Interviewer: The target is a YlbF family regulator from a Gemmatimonadota bacterium: MSALLNMAKDLGGALARTDEYQALRRAIRAADEDEDLTRLRQEMDGLEGRVSEALRAGQEPEEALAEQYNDTFGRLQTNASYQRLVAAQSNFDKVLMRVNETITRGLEEGGESRIILPS

The starting design is a nanobody: EVQLVESGGGLVQPGGSLRLSCAASGRISGILAMGWFRQAPGKGRELVASIYSGLNDTYYPDSVEGRFTISRDNAKRMVYLQMNSLRAEDTAVYYCAARYSPYGLGRYDYWGQGTQVTVSS

Computed backbone of the complex, before any changes:
Amino acid sequence: MSALLNMAKDLGGALARTDEYQALRRAIRAADEDEDLTRLRQEMDGLEGRVSEALRAGQEPEEALAEQYNDTFGRLQTNASYQRLVAAQSNFDKVLMRVNETITRGLEEGGESRIILPS
Amino acid sequence: EVQLVESGGGLVQPGGSLRLSCAASGRISGILAMGWFRQAPGKGRELVASIYSGLNDTYYPDSVEGRFTISRDNAKRMVYLQMNSLRAEDTAVYYCAARYSPYGLGRYDYWGQGTQVTVSS
């Protein structure tokens, strides 16, 4: 058990050293420091609150609210810090998918027979 | 929190088409990515399409590339999966899922209850 957990921690350390993870960390920091993005997120929170109020009252949101929501969401999605953040997340997710695929191969090979493979 | 509800599943002949819909509600502005997964009997869940918020960046595995298209309508809070040239092996329960957290090791945080797609002659 502890040997397996140590291997998992070593894998986490290796993931943290990837260019993709480091770019993701920088993108998160840049997004946190972007005051325009922070304002847009706060506006979206307010708009989502108003949408939630209408839905709890059994009503559809008014057309003007829906338009304001879509306009503000569009501005959020075109913010440069936001776009870099989502792109960095996409790139790191690809790394994670490759790691998961490799673990799956290991499970399949370990379940059949022990084979020593060159790395 | 986000709630997801799938619809559009059904019975279809091989070679046919079907469009799945996913209605999202709650705090959807925090969603980083939306995905469609499928689970055939006795198998694990398989990602078949994903789309990232604010980007045209999409992903499809080889098994569905060229046949499935994910799209979104932000105004309606809808995500769609257009499935063309359906095959018997596409038979599965299809789930809509949302990724909310940037640190969740790529895991999708919220899941719908699924919609059955059956491809049979």

How does it sit?

Designer: The structures and outcomes here all come from computed models of the interface, not from measurements. Numbering runs sequentially along each chain, without an antibody scheme.

The nanobody lies against the target's helices. Its CDR1 loop meets the target's acidic Asp45 and Glu48, while CDR2 covers the stretch from Gln77 to Met97. In CDR3, Arg99 pairs with target Asp93, and Pro102 and Tyr103 rest on target Ile28.

Interviewer: The first step is p.Ile28Ala, at the nanobody's own Ile28, whose backbone hydrogen-bonds to target Glu48. Does it compromise recognition?

Designer: Yes, predicted recognition is severely compromised, and the starting design stays the parent. No reliable pose emerges. Alanine could make the same backbone bond, so the larger side chain may help shape the loop.

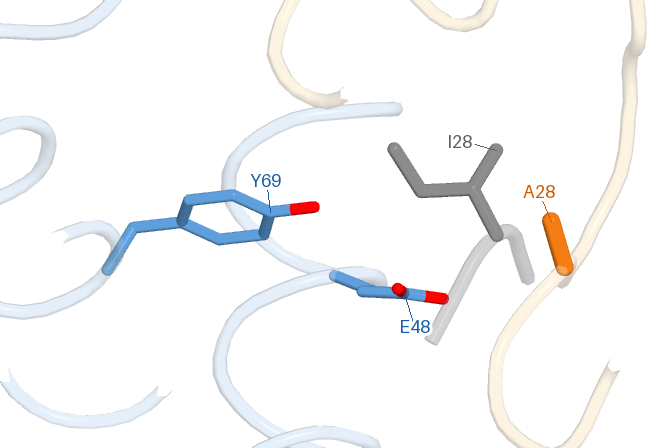
The p.Ile28Ala site, with the old side chain in gray, the new one in orange, and target Glu48 and Tyr69 in blue. Dashes in these pictures mark polar contacts in a single prediction; only those that persist from model to model count as bonds in the text.

Interviewer: Nanobody Asp57 hydrogen-bonds to target Ser90. Would the p.Asp57Tyr variant bind less well than the parent?

Designer: Yes, it is expected to bind far less well, and is dropped. The nanobody cannot be placed with confidence. A bulky ring probably fits poorly where a short carboxylate met the serine.

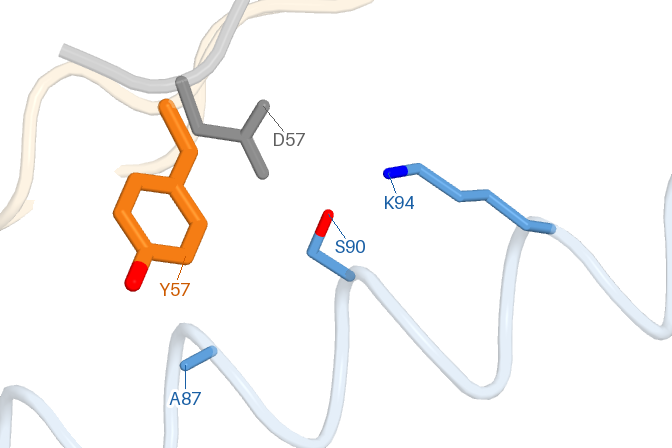
The p.Asp57Tyr mutation beside target Ala87, Ser90 and Lys94.

Interviewer: Next come p.Arg27Tyr, p.Ile28Asn and p.Arg99Leu. The arginines form salt bridges with target Asp45 and Asp93, respectively, and the isoleucine's backbone bonds to Glu48. Assess whether this damages binding.

Designer: It does; predicted binding suffers, so the parent stays. Tyr27 contacts target Glu48, Asn28 only grazes Asp45, and Leu99 still rests on Gln89. Both salt bridges vanish, and nanobody Ser29 shifts its hydrogen bonds from target Glu48 to Asp45. Lost charge pairing is a plausible cause, though no single mutation can be blamed.

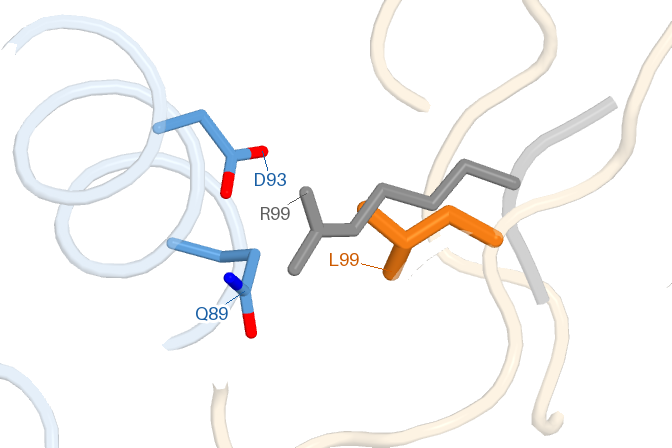
The p.Arg99Leu mutation with target Gln89 and Asp93.

Interviewer: Nanobody Gly54 only brushes target Gln77. Does p.Gly54Tyr represent an improvement?

Designer: No, it is a large predicted regression and is discarded. With no dependable pose, I can only suggest that the ring is too big for this spot.

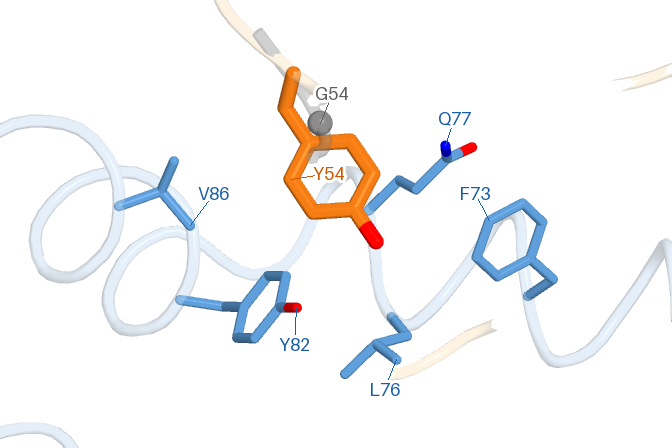
The p.Gly54Tyr mutation among target Phe73, Leu76, Gln77, Tyr82 and Val86.

Interviewer: Take p.Gly26Arg, p.Asp57Gln and p.Arg99Thr together. The glycine skims target Glu48, the aspartate bonds to Ser90, and the arginine meets Gln89 and Asp93. Is recognition compromised?

Designer: Yes, badly in the prediction, and none is kept. The complex is too uncertain to read contacts from. Disturbing two polar contacts on one target helix could account for it.

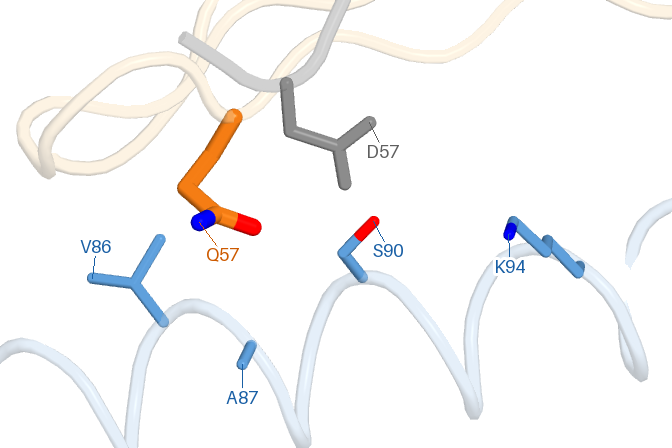
The p.Asp57Gln mutation near target Val86, Ala87, Ser90 and Lys94.

Interviewer: Nanobody Gly30 has no steady partner, and Tyr103 leans on target Ile28. Would a variant with p.Gly30Arg and p.Tyr103Gly bind less well?

Designer: No, it is predicted to bind far better, and becomes the parent. Arg30 forms a salt bridge with target Asp45 and lies against Arg41. The Gly103 backbone hydrogen-bonds to target Gln89, and nanobody Leu32 gains contact with target Val86 and Gln89. The added charge pair may help, and removing the ring may allow a closer approach, but their shares cannot be separated.

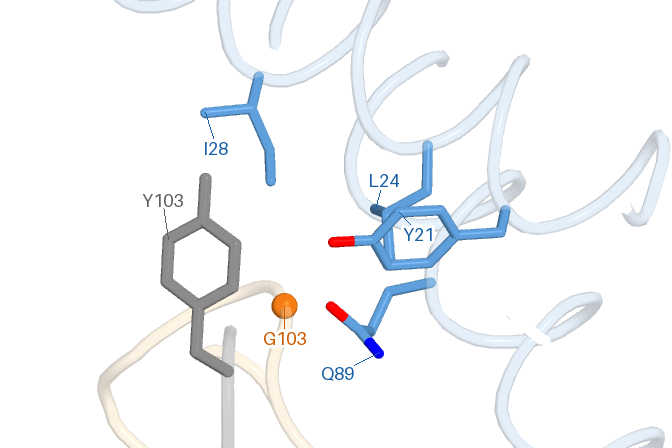
The p.Tyr103Gly mutation with target Tyr21, Leu24, Ile28 and Gln89.

Interviewer: Nanobody Gly106 hardly reaches target Asp93 and Leu96. Assess whether p.Gly106Leu damages binding.

Designer: It doesn't; modelled binding improves, and Leu106 joins Arg30 and Gly103 in the parent. It settles against target Asp93 and Met97, probably filling vacant space and covering some of the methionine's hydrophobic surface.

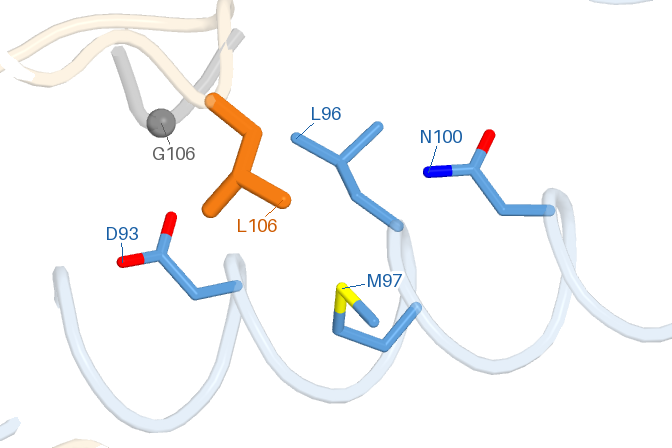
The p.Gly106Leu mutation beside target Asp93, Leu96, Met97 and Asn100.

Interviewer: Back to nanobody Gly54 and its faint contact with target Gln77. Is p.Gly54Pro an improvement?

Designer: No; predicted binding is neither clearly better nor worse, so the parent stands. Proline nestles against target Gln77, Tyr82 and Val86. However, nanobody Ser53 loses its bond to target Tyr82, and nanobody Leu32 trades Val86 and Gln89 for Tyr82. The gains and losses seem to cancel.

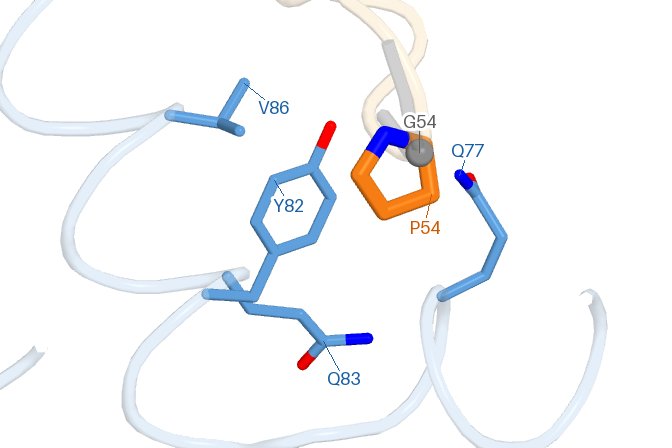
The p.Gly54Pro mutation among target Gln77, Tyr82, Gln83 and Val86.

Interviewer: Nanobody Arg30 pairs with target Asp45, close to the like-charged Arg41, and Gly103 bonds to target Gln89. Do p.Arg30Ser and p.Gly103Leu compromise recognition?

Designer: Yes, computed recognition falls sharply, and both are rejected. Ser30 scarcely reaches target Asp45. Leu103 contacts target Leu24 and Ile28, and nanobody Leu105 picks up target Leu96. This hydrophobic contact apparently cannot replace the salt bridge and backbone bond.

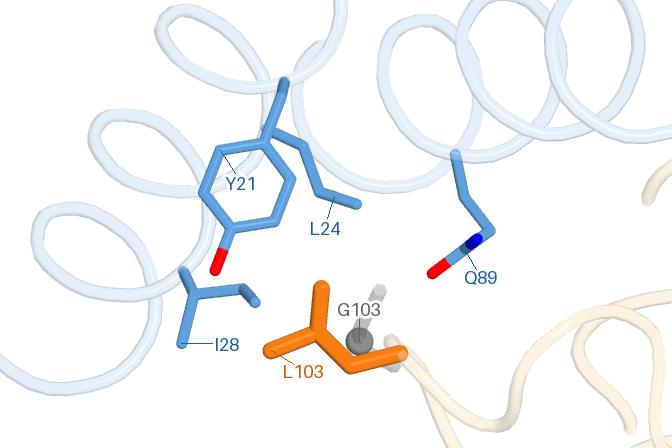
The p.Gly103Leu mutation with target Tyr21, Leu24, Ile28 and Gln89.

Interviewer: Now p.Ile28Arg, p.Tyr52Asn and p.Arg99Thr. The isoleucine's backbone bonds to target Glu48, the tyrosine spans Val86 to Asp93, and both tyrosine and arginine bond to Asp93. Would this variant bind less well?

Designer: Yes, far less well by prediction, so it is set aside. It yields no trustworthy pose. Removing two partners of target Asp93 may matter, as may disturbing CDR1.

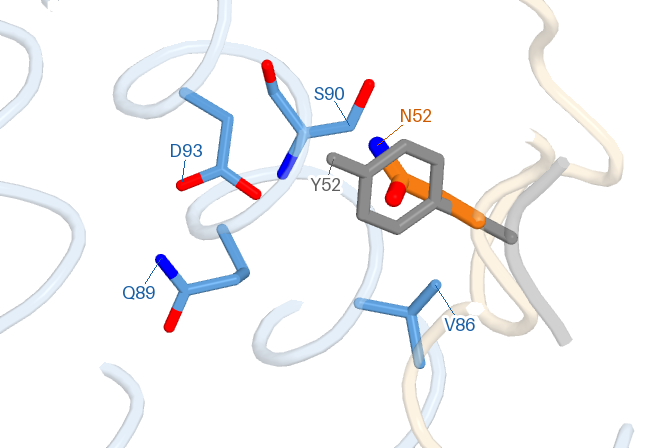
The p.Tyr52Asn mutation, laid onto the parent's pose, with target Val86, Gln89, Ser90 and Asp93.

Interviewer: The pair p.Ile28Leu and p.Gly54Val alters the residue bonded to target Glu48 and the one grazing Gln77. Assess whether it damages binding.

Designer: It doesn't; predicted binding is about level, and the parent is retained. Leu28 keeps the backbone bond, so a similarly sized hydrophobic residue seems acceptable. Val54 meets target Tyr82 and Gln83, a gain perhaps offset as nanobody Leu32 loses its packing and Ser53 its bond to target Gln77.

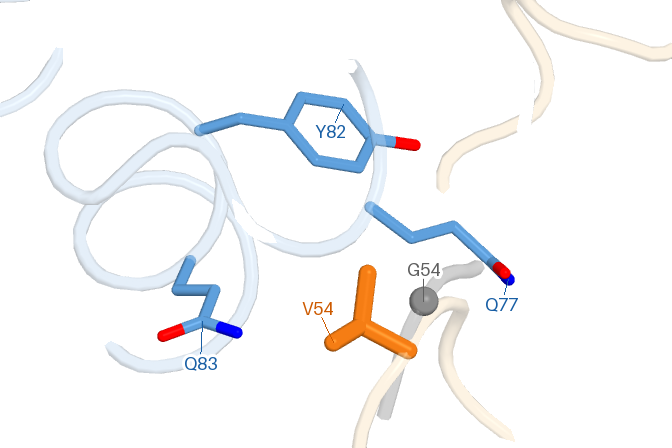
The p.Gly54Val mutation near target Gln77, Tyr82 and Gln83.

Interviewer: Consider p.Arg27His, p.Ile28Leu and p.Ser53His. The arginine pairs with target Asp45, the isoleucine bonds to Glu48, and the serine to Gln77 and Tyr82. Is this an improvement?

Designer: No, a predicted regression, and it is not kept. His27 and the Leu28 backbone bond to target Glu48, but the salt bridge is gone. His53 makes only glancing contacts, and nanobody Leu32 loses its packing. Since leucine was tolerated in the previous step, the histidines are the likelier cause.

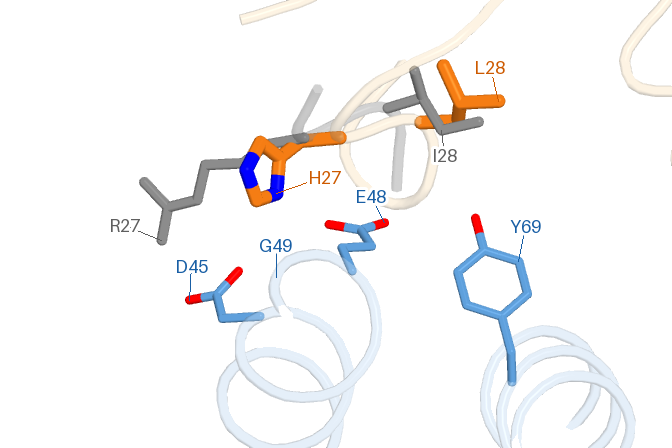
The p.Arg27His and p.Ile28Leu mutations with target Asp45, Glu48, Gly49 and Tyr69.

Interviewer: Nanobody Ser29 sits against target Met44 and Phe73 and bonds to Glu48, while Arg27 and Ser53 have the partners just described. Do p.Arg27Leu, p.Ser29Arg and p.Ser53Asp compromise recognition?

Designer: Yes, modelled recognition is much poorer, and the parent holds. Leu27 touches target Glu48, Val51 and Tyr69, Arg29 forms salt bridges with Asp45 and Glu48, and Asp53 still bonds to Gln77 and Tyr82. Those contacts don't explain the drop. Losing the snug fit of nanobody Ser29 and the packing of Leu32 might.

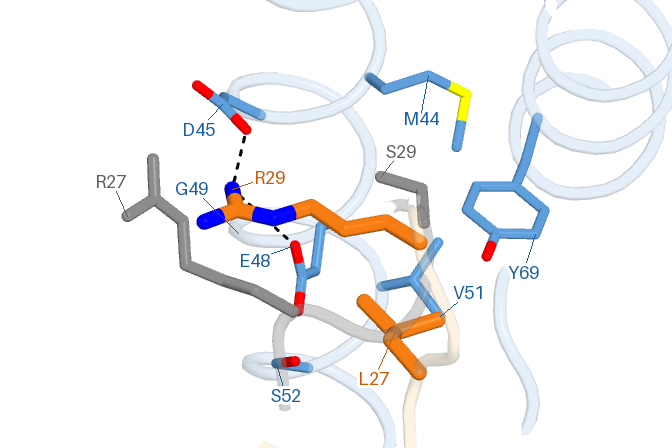
The p.Ser29Arg and p.Arg27Leu mutations with target Met44, Asp45, Glu48, Val51 and Tyr69.

Interviewer: With p.Ser29Val, p.Ser53Ile and p.Tyr59Phe, each residue loses a hydroxyl. The first bonds to target Glu48, the second to Gln77 and Tyr82, and the third to Glu101. Would the variant bind less well?

Designer: Yes, expected binding is far weaker, and it is dropped. Val29 contacts target Met44, Glu48 and Phe73, Ile53 makes a backbone bond to Tyr82, and Phe59 lies on Lys94 and Met97. The side-chain hydrogen bonds are gone, which likely leaves polar target groups unsatisfied.

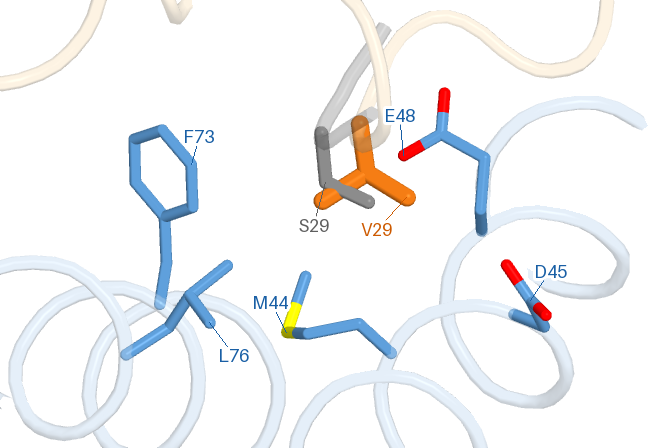
The p.Ser29Val mutation among target Met44, Asp45, Glu48, Phe73 and Leu76.

Interviewer: Next are p.Ile31Pro, p.Pro102Thr and p.Gly104Leu. The isoleucine grazes target Tyr82, the proline rests on target Ile28 and Leu85, and the glycine skims Tyr21, Leu24, Phe92 and Leu96. Assess whether they damage binding.

Designer: They do; predicted binding suffers greatly, and none carries forward. Pro31 has no stable contact, Thr102 keeps the old partners, and Leu104 reaches target Tyr21 and Phe92. The pose shifts, costing nanobody Arg27 its salt bridge and Ser29 its side-chain bond to target Glu48. Changing prolines and glycine may have reshaped the loops.

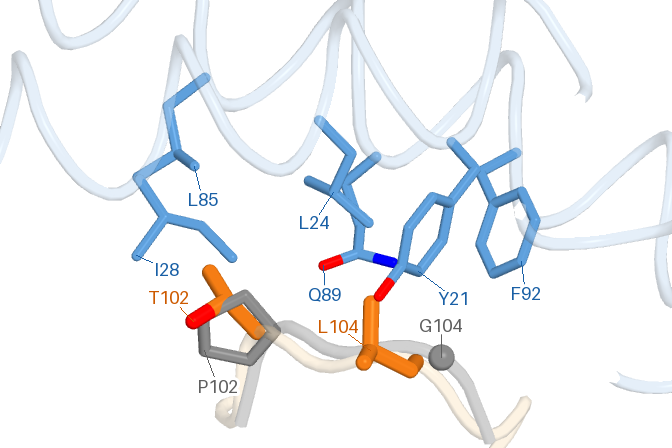
The p.Gly104Leu and p.Pro102Thr mutations with target Tyr21, Leu24, Ile28, Leu85 and Phe92.

Interviewer: Nanobody Leu55 lies on target Val86 and Ala87. Does p.Leu55Gly represent an improvement?

Designer: No; computed binding is about the same, and the parent is unchanged. Glycine makes no lasting contact, which suggests that the leucine contributes little overall.

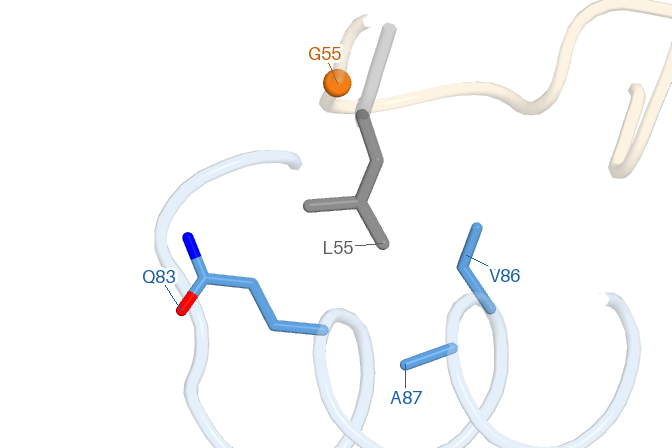
The p.Leu55Gly mutation beside target Gln83, Val86 and Ala87.

Interviewer: Now p.Gly54Pro and p.Leu55Gly come with p.Leu105Phe. Nanobody Gly54 brushes target Gln77, Leu55 covers Val86 and Ala87, and Leu105 just reaches Leu96. Is recognition compromised?

Designer: No, predicted recognition improves, and all three are kept. Pro54 fits against target Gln77, Tyr82, Gln83 and Val86, Gly55 has no steady partner, and Phe105 still only grazes Leu96. On the nanobody, Arg27 gains a bond to the target's Asp45 backbone, while Leu32 loses its packing and Ser53 its bond to target Tyr82.

Neither CDR2 mutation helped alone. A flexible glycine may let the proline seat better, but the phenylalanine is never tried separately, so the credit stays unassigned.

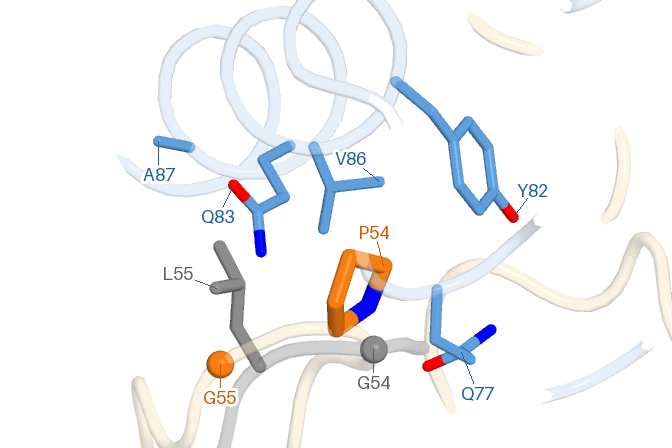
The p.Gly54Pro and p.Leu55Gly mutations with target Gln77, Tyr82, Gln83, Val86 and Ala87.

Interviewer: Which design is best overall?

Designer: The one carrying p.Gly30Arg, p.Gly54Pro, p.Leu55Gly, p.Tyr103Gly, p.Leu105Phe and p.Gly106Leu. Its interface is confidently modelled, and it is predicted to bind far better than the start. Its sequence is: EVQLVESGGGLVQPGGSLRLSCAASGRISRILAMGWFRQAPGKGRELVASIYSPGNDTYYPDSVEGRFTISRDNAKRMVYLQMNSLRAEDTAVYYCAARYSPGGFLRYDYWGQGTQVTVSS

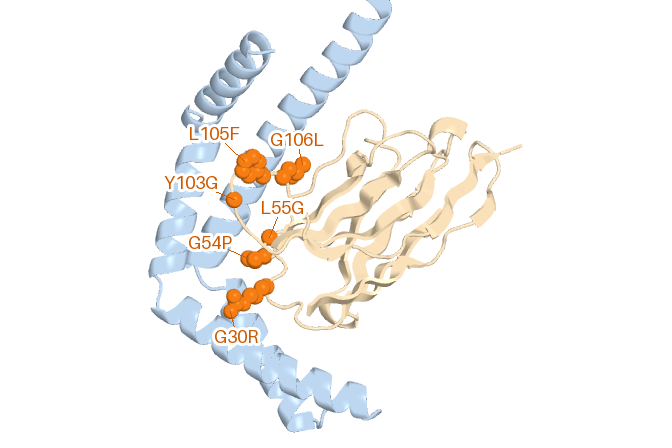
The whole final complex, with the target pale blue, the nanobody pale orange, and side chains that differ from the start as orange spheres.

Interviewer: What does this target want from a binder?

Designer: The predictions favor arginines at nanobody positions 27 and 30, facing target Asp45, and at 99, facing Asp93. They favor small polar residues at close contacts: Ser29 for target Glu48, Ser53 for Gln77 and Asp57 for Ser90. Nanobody Tyr52 and Tyr59 supply both packing and hydrogen bonds. Much of this rests on grouped mutations, so the individual roles are inferred.

They also favor isoleucine or leucine at nanobody position 28, proline and glycine together at 54 and 55, glycine at 103 with its backbone bonded to target Gln89, and leucine at 106 over target Met97.

They argue against alanine at 28, tyrosine at 54 or 57, and trading salt bridges or hydrogen bonds for hydrophobic bulk.